Our target is a bacterial metalloregulator, a transcription factor of the ArsR/SmtB family, with this sequence: MQNEIQLFKALSDSTRLRMLLLLLNNGELCVCDLMGSLDIPQSTASRHLALLRNAGLVDGERHGTWMYYRLVENQTLGSTLLAGVKQHCSGLETAIKDQQRCLEFLRSKNSSPCRIENNRQEQ

Our binder is a nanobody of 120 residues, which starts out like this: EVQLVESGGGVVQPGGSLRLSCAASGFTDPPLSMYWYRQAAGIERELIASIRRLGNTYYVDSVKGRFTISRDNSENTMYLQMNSLRAEDTGLYYCAALIRVDDLRVRKYWGQGTLVTVSS

In silico complex, binder last:
Amino acid sequence: MQNEIQLFKALSDSTRLRMLLLLLNNGELCVCDLMGSLDIPQSTASRHLALLRNAGLVDGERHGTWMYYRLVENQTLGSTLLAGVKQHCSGLETAIKDQQRCLEFLRSKNSSPCRIENNRQEQ
Amino acid sequence: EVQLVESGGGVVQPGGSLRLSCAASGFTDPPLSMYWYRQAAGIERELIASIRRLGNTYYVDSVKGRFTISRDNSENTMYLQMNSLRAEDTGLYYCAALIRVDDLRVRKYWGQGTLVTVSS
């Protein structure tokens, strides 16, 4: 029962639901993409990603010095819950605006890496 | 069946150029992203360049300015123009594509690789 409860707890947050919808729509995003799409600080994005990763909903892959995240494909309960989230939340105004902002952000950084200009590196 | 077929690898002198191609087929929607990975002997496979369906590109620092990734969505083909090649660019080059398989699932598919040898 504890694994199931952790999964429901991970889904019980507006920011984490918005992150999951962005990952569903775009396939793979880095921390900077999520920060820009959701207008949240790096510390907030990293904390939420850690909670989602600990719940088994997302996994990370290194691309050079940056981490990129995708949804975990083979979790049965997680996949069922994500289907419900996509079906009921994708049409919400917040979800639509998040995706529009994400596409604008990705286009604006077309040739730029996922790196902050002030010499900080994401990890 | 999703298939990724690389071509264009070969032997080239330092300072030379090669153009790699990756033809992708077996899907209804264009890939969300396409990638070039490189594997040198004794080293883990590393991402060196990627391009999204909307044209956003990424390059690892070691190839930036020398390599150019592009894609032709009408033919579902991705290219890697490699200029100013160096001995350290020697390795097996893999194409990969991130493809939506249904409303929830996105899968990463891999080609077999094409060998690039930069002989000094």
């Amino acid at each position: 029962m504890q694994n199931e409860i952790q999964l429901f707890k991970a889904l019980s947050d507006s920011t984490r639901l918005r992150m999951l919808l962005l990952l569903l729509n775009n396939g793979e995003l880095c921390v900077c993409d999520l920060m820009g799409s959701l207008d949240i600080p790096q510390s907030t994005a990293s904390r939420h990603l850690a909670l989602l990763r600990n719940a088994g909903l997302v996994d990370g892959e290194r691309h050079g010095t940056w981490m990129y995240y995708r949804l975990v494909e083979n979790q049965t309960l997680g996949s069922t819950l994500l289907a419900g989230v996509k079906q009921h939340c994708s049409g919400l105004e917040t979800a639509i605006k998040d995706q529009q902002r994400c596409l604008e952000f990705l286009r604006s950084k077309n040739s730029s890496p996922c790196r902050i200009e002030n010499n900080r590196q994401e990890q | 069946e999703v298939q990724l077929v690389e071509s264009g690898g070969g032997v080239v002198q330092p300072g030379g150029s090669l153009r790699l191609s990756c033809a992708a087929s077996g899907f209804t929607d264009p890939p969300l992203s396409m990638y070039w990975y490189r594997q040198a002997a004794g080293i883990e496979r590393e991402l060196i360049a990627s391009i999204r369906r909307l044209g956003n590109t990424y390059y690892v620092d070691s190839v930036k300015g020398r390599f150019t990734i592009s894609r032709d969505n009408s033919e579902n083909t991705m290219y890697l123009q490699m200029n100013s090649l160096r001995a350290e660019d020697t390795g097996l080059y893999y194409c990969a594509a991130l493809i939506r398989v249904d409303d929830l699932r996105v899968r990463k598919y891999w080609g077999q690789g094409t060998l690039v040898t930069v002989s000094s």

Numbering runs sequentially along each chain and follows no antibody scheme. The structures and binding outcomes we discuss all come from computation, and none has been measured.

Let's begin with the site. On the target, a helix carrying L24, N25 and N26 leads into a loop at G27 and E28. Another helical stretch supplies L82, A83 and K86, while strands present E61, H63 and R70. Later in the target's chain come L106 and P113. We compare each trial with the baseline, meaning the best design up to that point.

## Trial 1: positions 52 and 98

We start with two substitutions, R to G at position 52 in CDR2 and L to T at position 98 in CDR3. Predicted affinity for the pair is severely compromised.

In the baseline, the binder's R52 forms a salt bridge with target D33, hydrogen bonds to the backbone of target E28 and rests against target L106. The binder's L98 lies against target G27. The variant cannot be placed on the target with confidence, so we have no new contacts to read, and we cannot divide the blame between the substitutions. We keep the starting design.

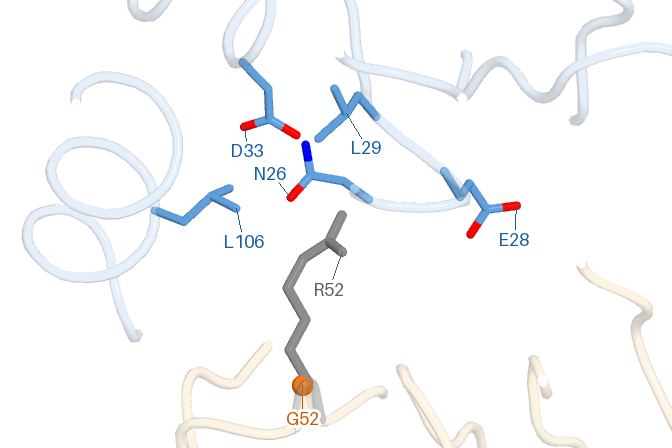
R to G at position 52, with the variant overlaid on the earlier pose, the old side chain in gray, the new residue in orange, and target N26, E28, L29, D33 and L106 in blue. These views use one predicted model apiece and draw its polar contacts as dashes; the text goes by what most predictions agree on, which may be fewer bonds.

## Trial 2: position 32

L to F at position 32, in CDR1, is predicted to be strongly favorable for binding.

The leucine only grazes target N26 and G27, whereas the phenylalanine packs against both and against N25. Glycine leaves its backbone exposed, and a broad, flat ring plausibly covers such a surface well. Elsewhere, binder S33 gains a hydrogen bond to target E28, and binder L98 settles against that same glutamate. Target L106 gains contact with binder L54 and loses it with binder R52. F32 joins the baseline.

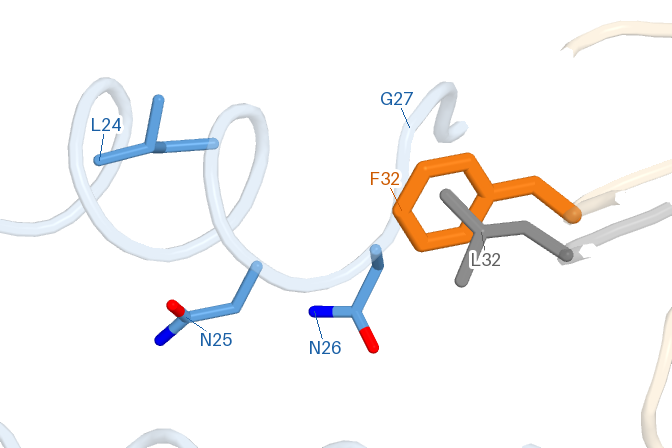
L to F at position 32, beside target L24, N25, N26 and G27.

## Trial 3: position 32

For F to T at position 32, the computed binding call is a large loss.

Where the ring lay across target N25, N26 and G27, we now have a short, polar side chain, and no reliable arrangement of the complex emerges. Threonine probably cannot cover that surface. F32 stays.

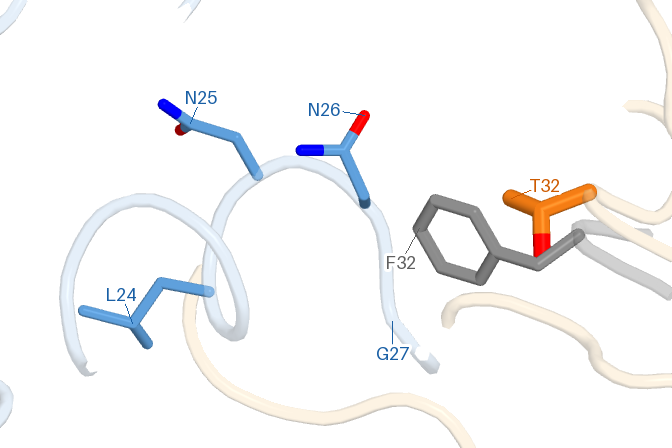
F to T at position 32, with target residues L24 through G27.

## Trial 4: position 33

With S to N at position 33, in CDR1, predicted affinity is compromised.

Serine hydrogen bonds to target E28, but asparagine hardly meets it. Other contacts appear: binder R52 engages target L106 and the backbone of E28, and binder T57 hydrogen bonds to target S111. Apparently these do not compensate, and the longer amide may be poorly placed to do the job of a short hydroxyl. We keep S33.

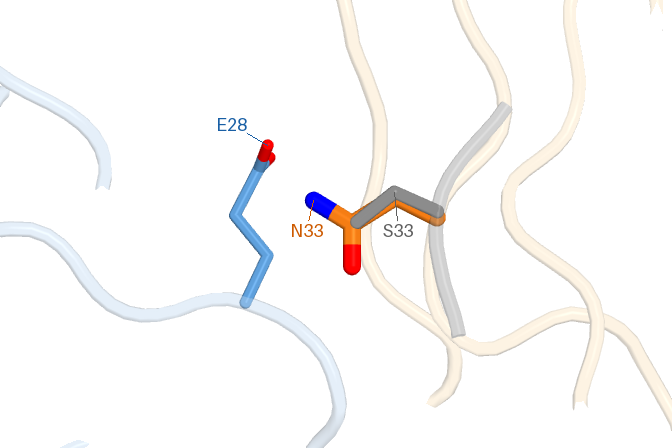
S to N at position 33, next to target E28.

## Trial 5: position 56

N to Q at position 56, in CDR2, is modelled as roughly neutral for binding.

Both amides hydrogen bond to the backbone of target L106, so this position seems able to absorb an extra methylene. Binder Y35 also picks up contact with target H63, without evident benefit. The baseline retains N56.

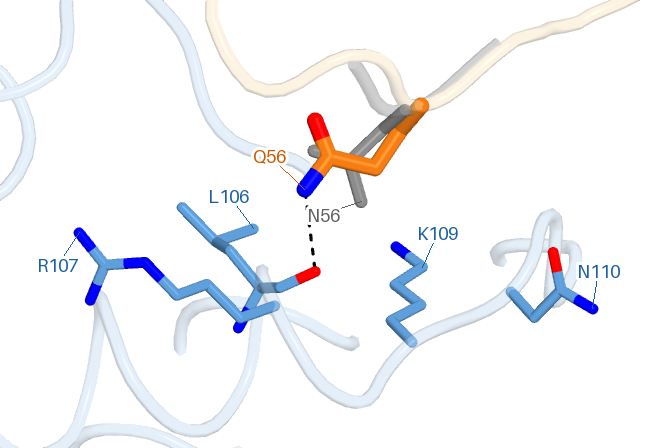
N to Q at position 56, near target L106, R107, K109 and N110.

## Trial 6: position 35

The binding prediction for Y to H at position 35, in CDR1, is a loss.

Tyrosine hydrogen bonds to target E28, while histidine only brushes it. Histidine can donate a hydrogen bond too, but it is shorter, and the likely trouble is that it cannot reach the carboxylate as the tyrosine hydroxyl does. Y35 stays.

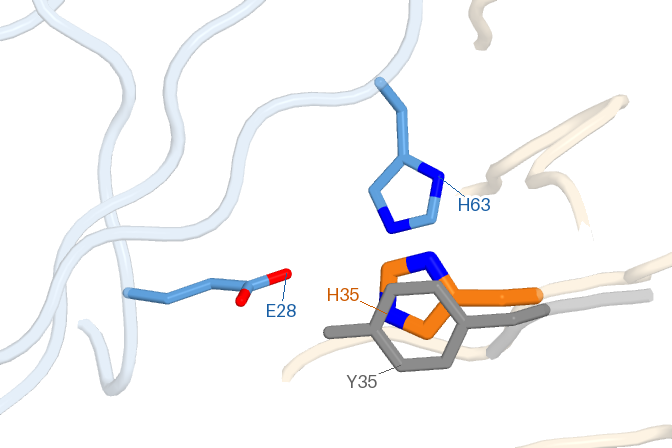
Y to H at position 35, with target E28 and H63.

## Trial 7: positions 58 and 104

Now take Y to M at position 58, in CDR2, together with L to V at position 104, in CDR3. Predicted affinity is improved.

The tyrosine lies against target H63 and W66 and hydrogen bonds to the backbone of G64. The flexible methionine keeps H63 and exchanges the others for target P113. At position 104, both side chains sit on the nonpolar patch of target L24, L82 and A83, but valine touches target S79 where leucine touched K86. Binder R52 also gains a hydrogen bond to the backbone of target E28. Either substitution could be responsible, and both go into the baseline.

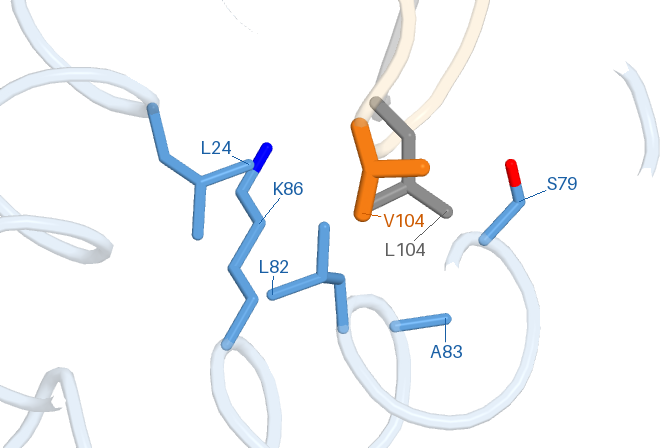
L to V at position 104, among target L24, S79, L82, A83 and K86.

## Trial 8: positions 33 and 104

S to T at position 33, combined with V to L at position 104, is expected to be about neutral for binding.

Threonine preserves the hydrogen bond to target E28, consistent with a short hydroxyl suiting that spot. Leucine keeps target L24, L82 and A83 but gives up S79. At target K86, binder D103 trades a backbone hydrogen bond for packing, and the positive charge of binder R100 is no longer close by.

This hints that M58 matters in the previous trial, although the present substitutions could be offsetting each other. We keep S33 and V104.

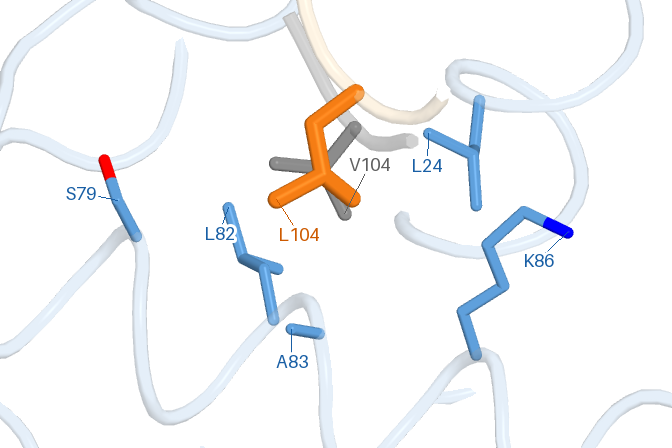
V to L at position 104, among target L24, S79, L82, A83 and K86.

## Trial 9: position 35

On the current baseline, the computed call for Y to H at position 35 is a loss of binding.

Here the tyrosine both hydrogen bonds to target E28 and packs against it, and histidine makes only glancing contact. Binder R52 gains a hydrogen bond to the backbone of target N26, seemingly too little to make up for it. The same outcome on two backgrounds supports our argument about reach, and Y35 remains.

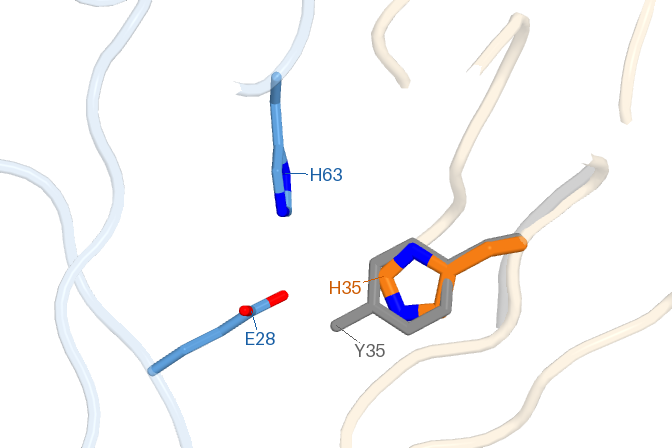
Y to H at position 35, alongside target E28 and H63.

## Trial 10: position 106

For V to I at the binder's position 106, in CDR3, modelled affinity is improved.

Valine rests against target R70, whereas isoleucine rests against target L24, which binder V104 also touches. The slightly larger side chain thus swaps a charged partner for a nonpolar one, plausibly extending the hydrophobic contact around L24. We carry I106 forward.

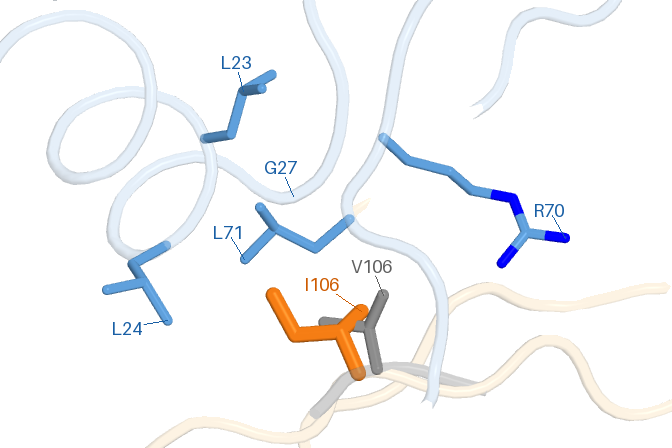
V to I at position 106, with target L23, L24, G27, R70 and L71.

## Trial 11: position 35

Y to V at position 35 is predicted to be strongly unfavorable for binding.

The tyrosine's hydrogen bond and packing with target E28 both disappear, and valine finds no lasting contact with the target. Binder L98 also comes away from target R70. Valine has neither the length nor a hydrogen bond donor in its side chain, which fits what we inferred from histidine. The baseline stands.

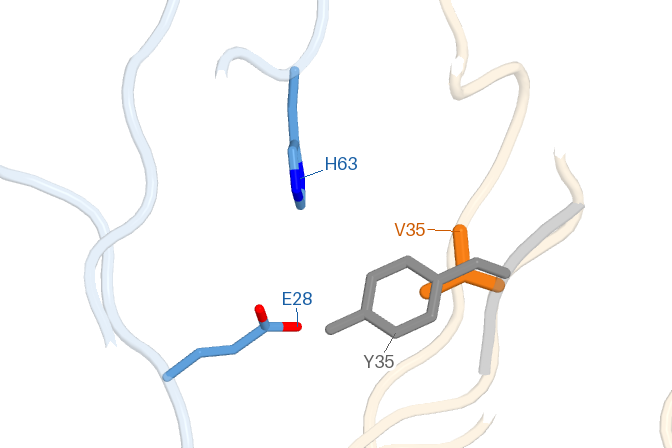
Y to V at position 35, shown with target E28 and H63.

## Trial 12: position 103

The binding prediction for D to S at position 103, in CDR3, is essentially no change.

Aspartate packs against target K86, forms a salt bridge with it and hydrogen bonds to it through the binder's backbone. Serine keeps only the backbone bond. The salt bridge therefore seems to add little, perhaps because water competes for both charges. We retain D103.

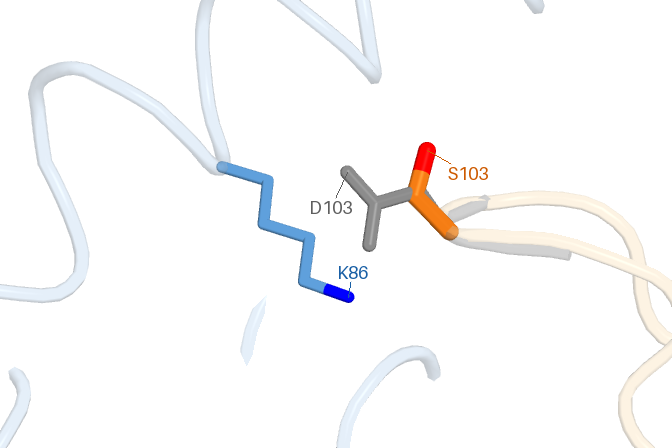
D to S at position 103, beside target K86.

## Trial 13: position 32

With F to P at position 32, computed affinity is severely compromised.

The baseline's phenylalanine covers target N26 and G27, while proline scarcely reaches N26. Packing is also lost between binder Y35 and target E28, binder L54 and target L106, and binder L98 and target R70. Proline offers less surface, and its constrained backbone may also disturb how the binder sits. F32 stays.

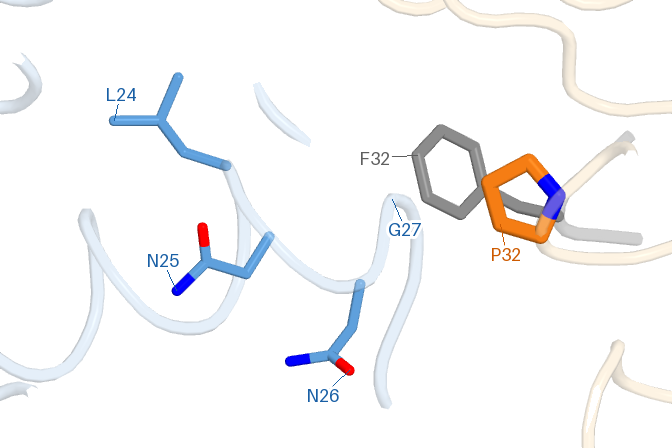
F to P at position 32, near target L24, N25, N26 and G27.

## Trial 14: position 32

F to H at position 32 is modelled as strongly unfavorable for binding.

Phenylalanine's packing on target N26 and G27 gives way to faint contact with those residues and N25. Binder I106 loses target L24 as well, though binder R52 is no longer near the like charge of target K109. Aromatic character alone appears insufficient, since histidine is also a flat ring, but smaller and more polar. We keep F32.

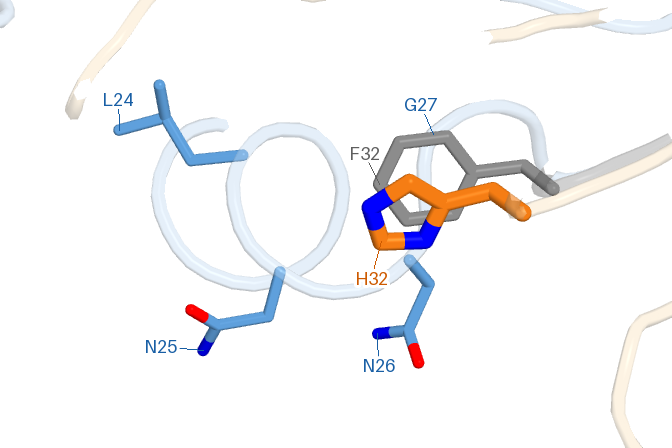
F to H at position 32, alongside target residues L24 through G27.

## Trial 15: position 52

For R to N at position 52, the computed binding call is little or no change.

Arginine has a salt bridge to target D33 and a hydrogen bond to the backbone of target E28, but it also sits near the positive charge of target K109. Asparagine holds no consistent contact at all. Possibly the lost attraction and the relieved repulsion roughly cancel.

This suggests that losing the arginine's contacts does not by itself explain our first trial. Glycine's flexibility or the threonine at position 98 could matter there, though the background also differs. R52 remains.

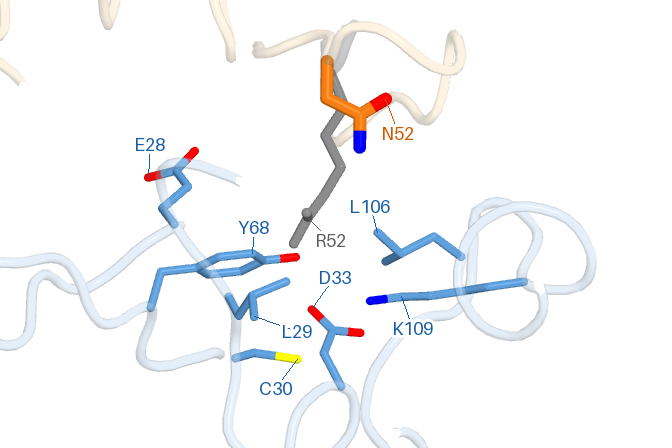
R to N at position 52, with target residues including E28, D33, L106 and K109.

## What this target asks of a binder

The best design overall is the baseline set in trial 10. It carries L to F at position 32, Y to M at position 58, L to V at position 104 and V to I at position 106. It is predicted to bind far better than the starting design, and its interface is modelled with confidence.

Here is its sequence: EVQLVESGGGVVQPGGSLRLSCAASGFTDPPFSMYWYRQAAGIERELIASIRRLGNTMYVDSVKGRFTISRDNSENTMYLQMNSLRAEDTGLYYCAALIRVDDVRIRKYWGQGTLVTVSS

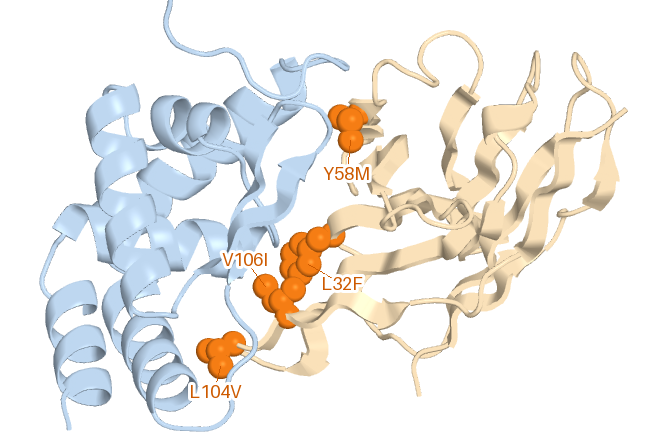
The whole final complex, with the target in pale blue, the binder in pale orange and the side chains that differ from the start as orange spheres.

So what do the predictions favor? The clearest preferences lie in CDR1, facing target N26, G27 and E28. Binder position 32 does best with a large, nonpolar ring, with phenylalanine far ahead of leucine, threonine, proline and histidine. Target E28 is best served by hydroxyls, from a long tyrosine at position 35 and a short serine, or probably threonine, at position 33.

In CDR3, the predictions favor aliphatic side chains around target L24: isoleucine at binder position 106, and valine or perhaps leucine at 104. In CDR2, methionine at 58 fits against target H63 and P113, though its contribution is never isolated. There is more latitude at binder positions 52, 56 and 103, where asparagine, glutamine and serine respectively leave predicted binding about the same, even when a salt bridge goes.

The predictions advise against pairing glycine at 52 with threonine at 98, against a smaller or more polar side chain at 32, and against substitutions at 33 or 35 that give up the hydrogen bond to target E28.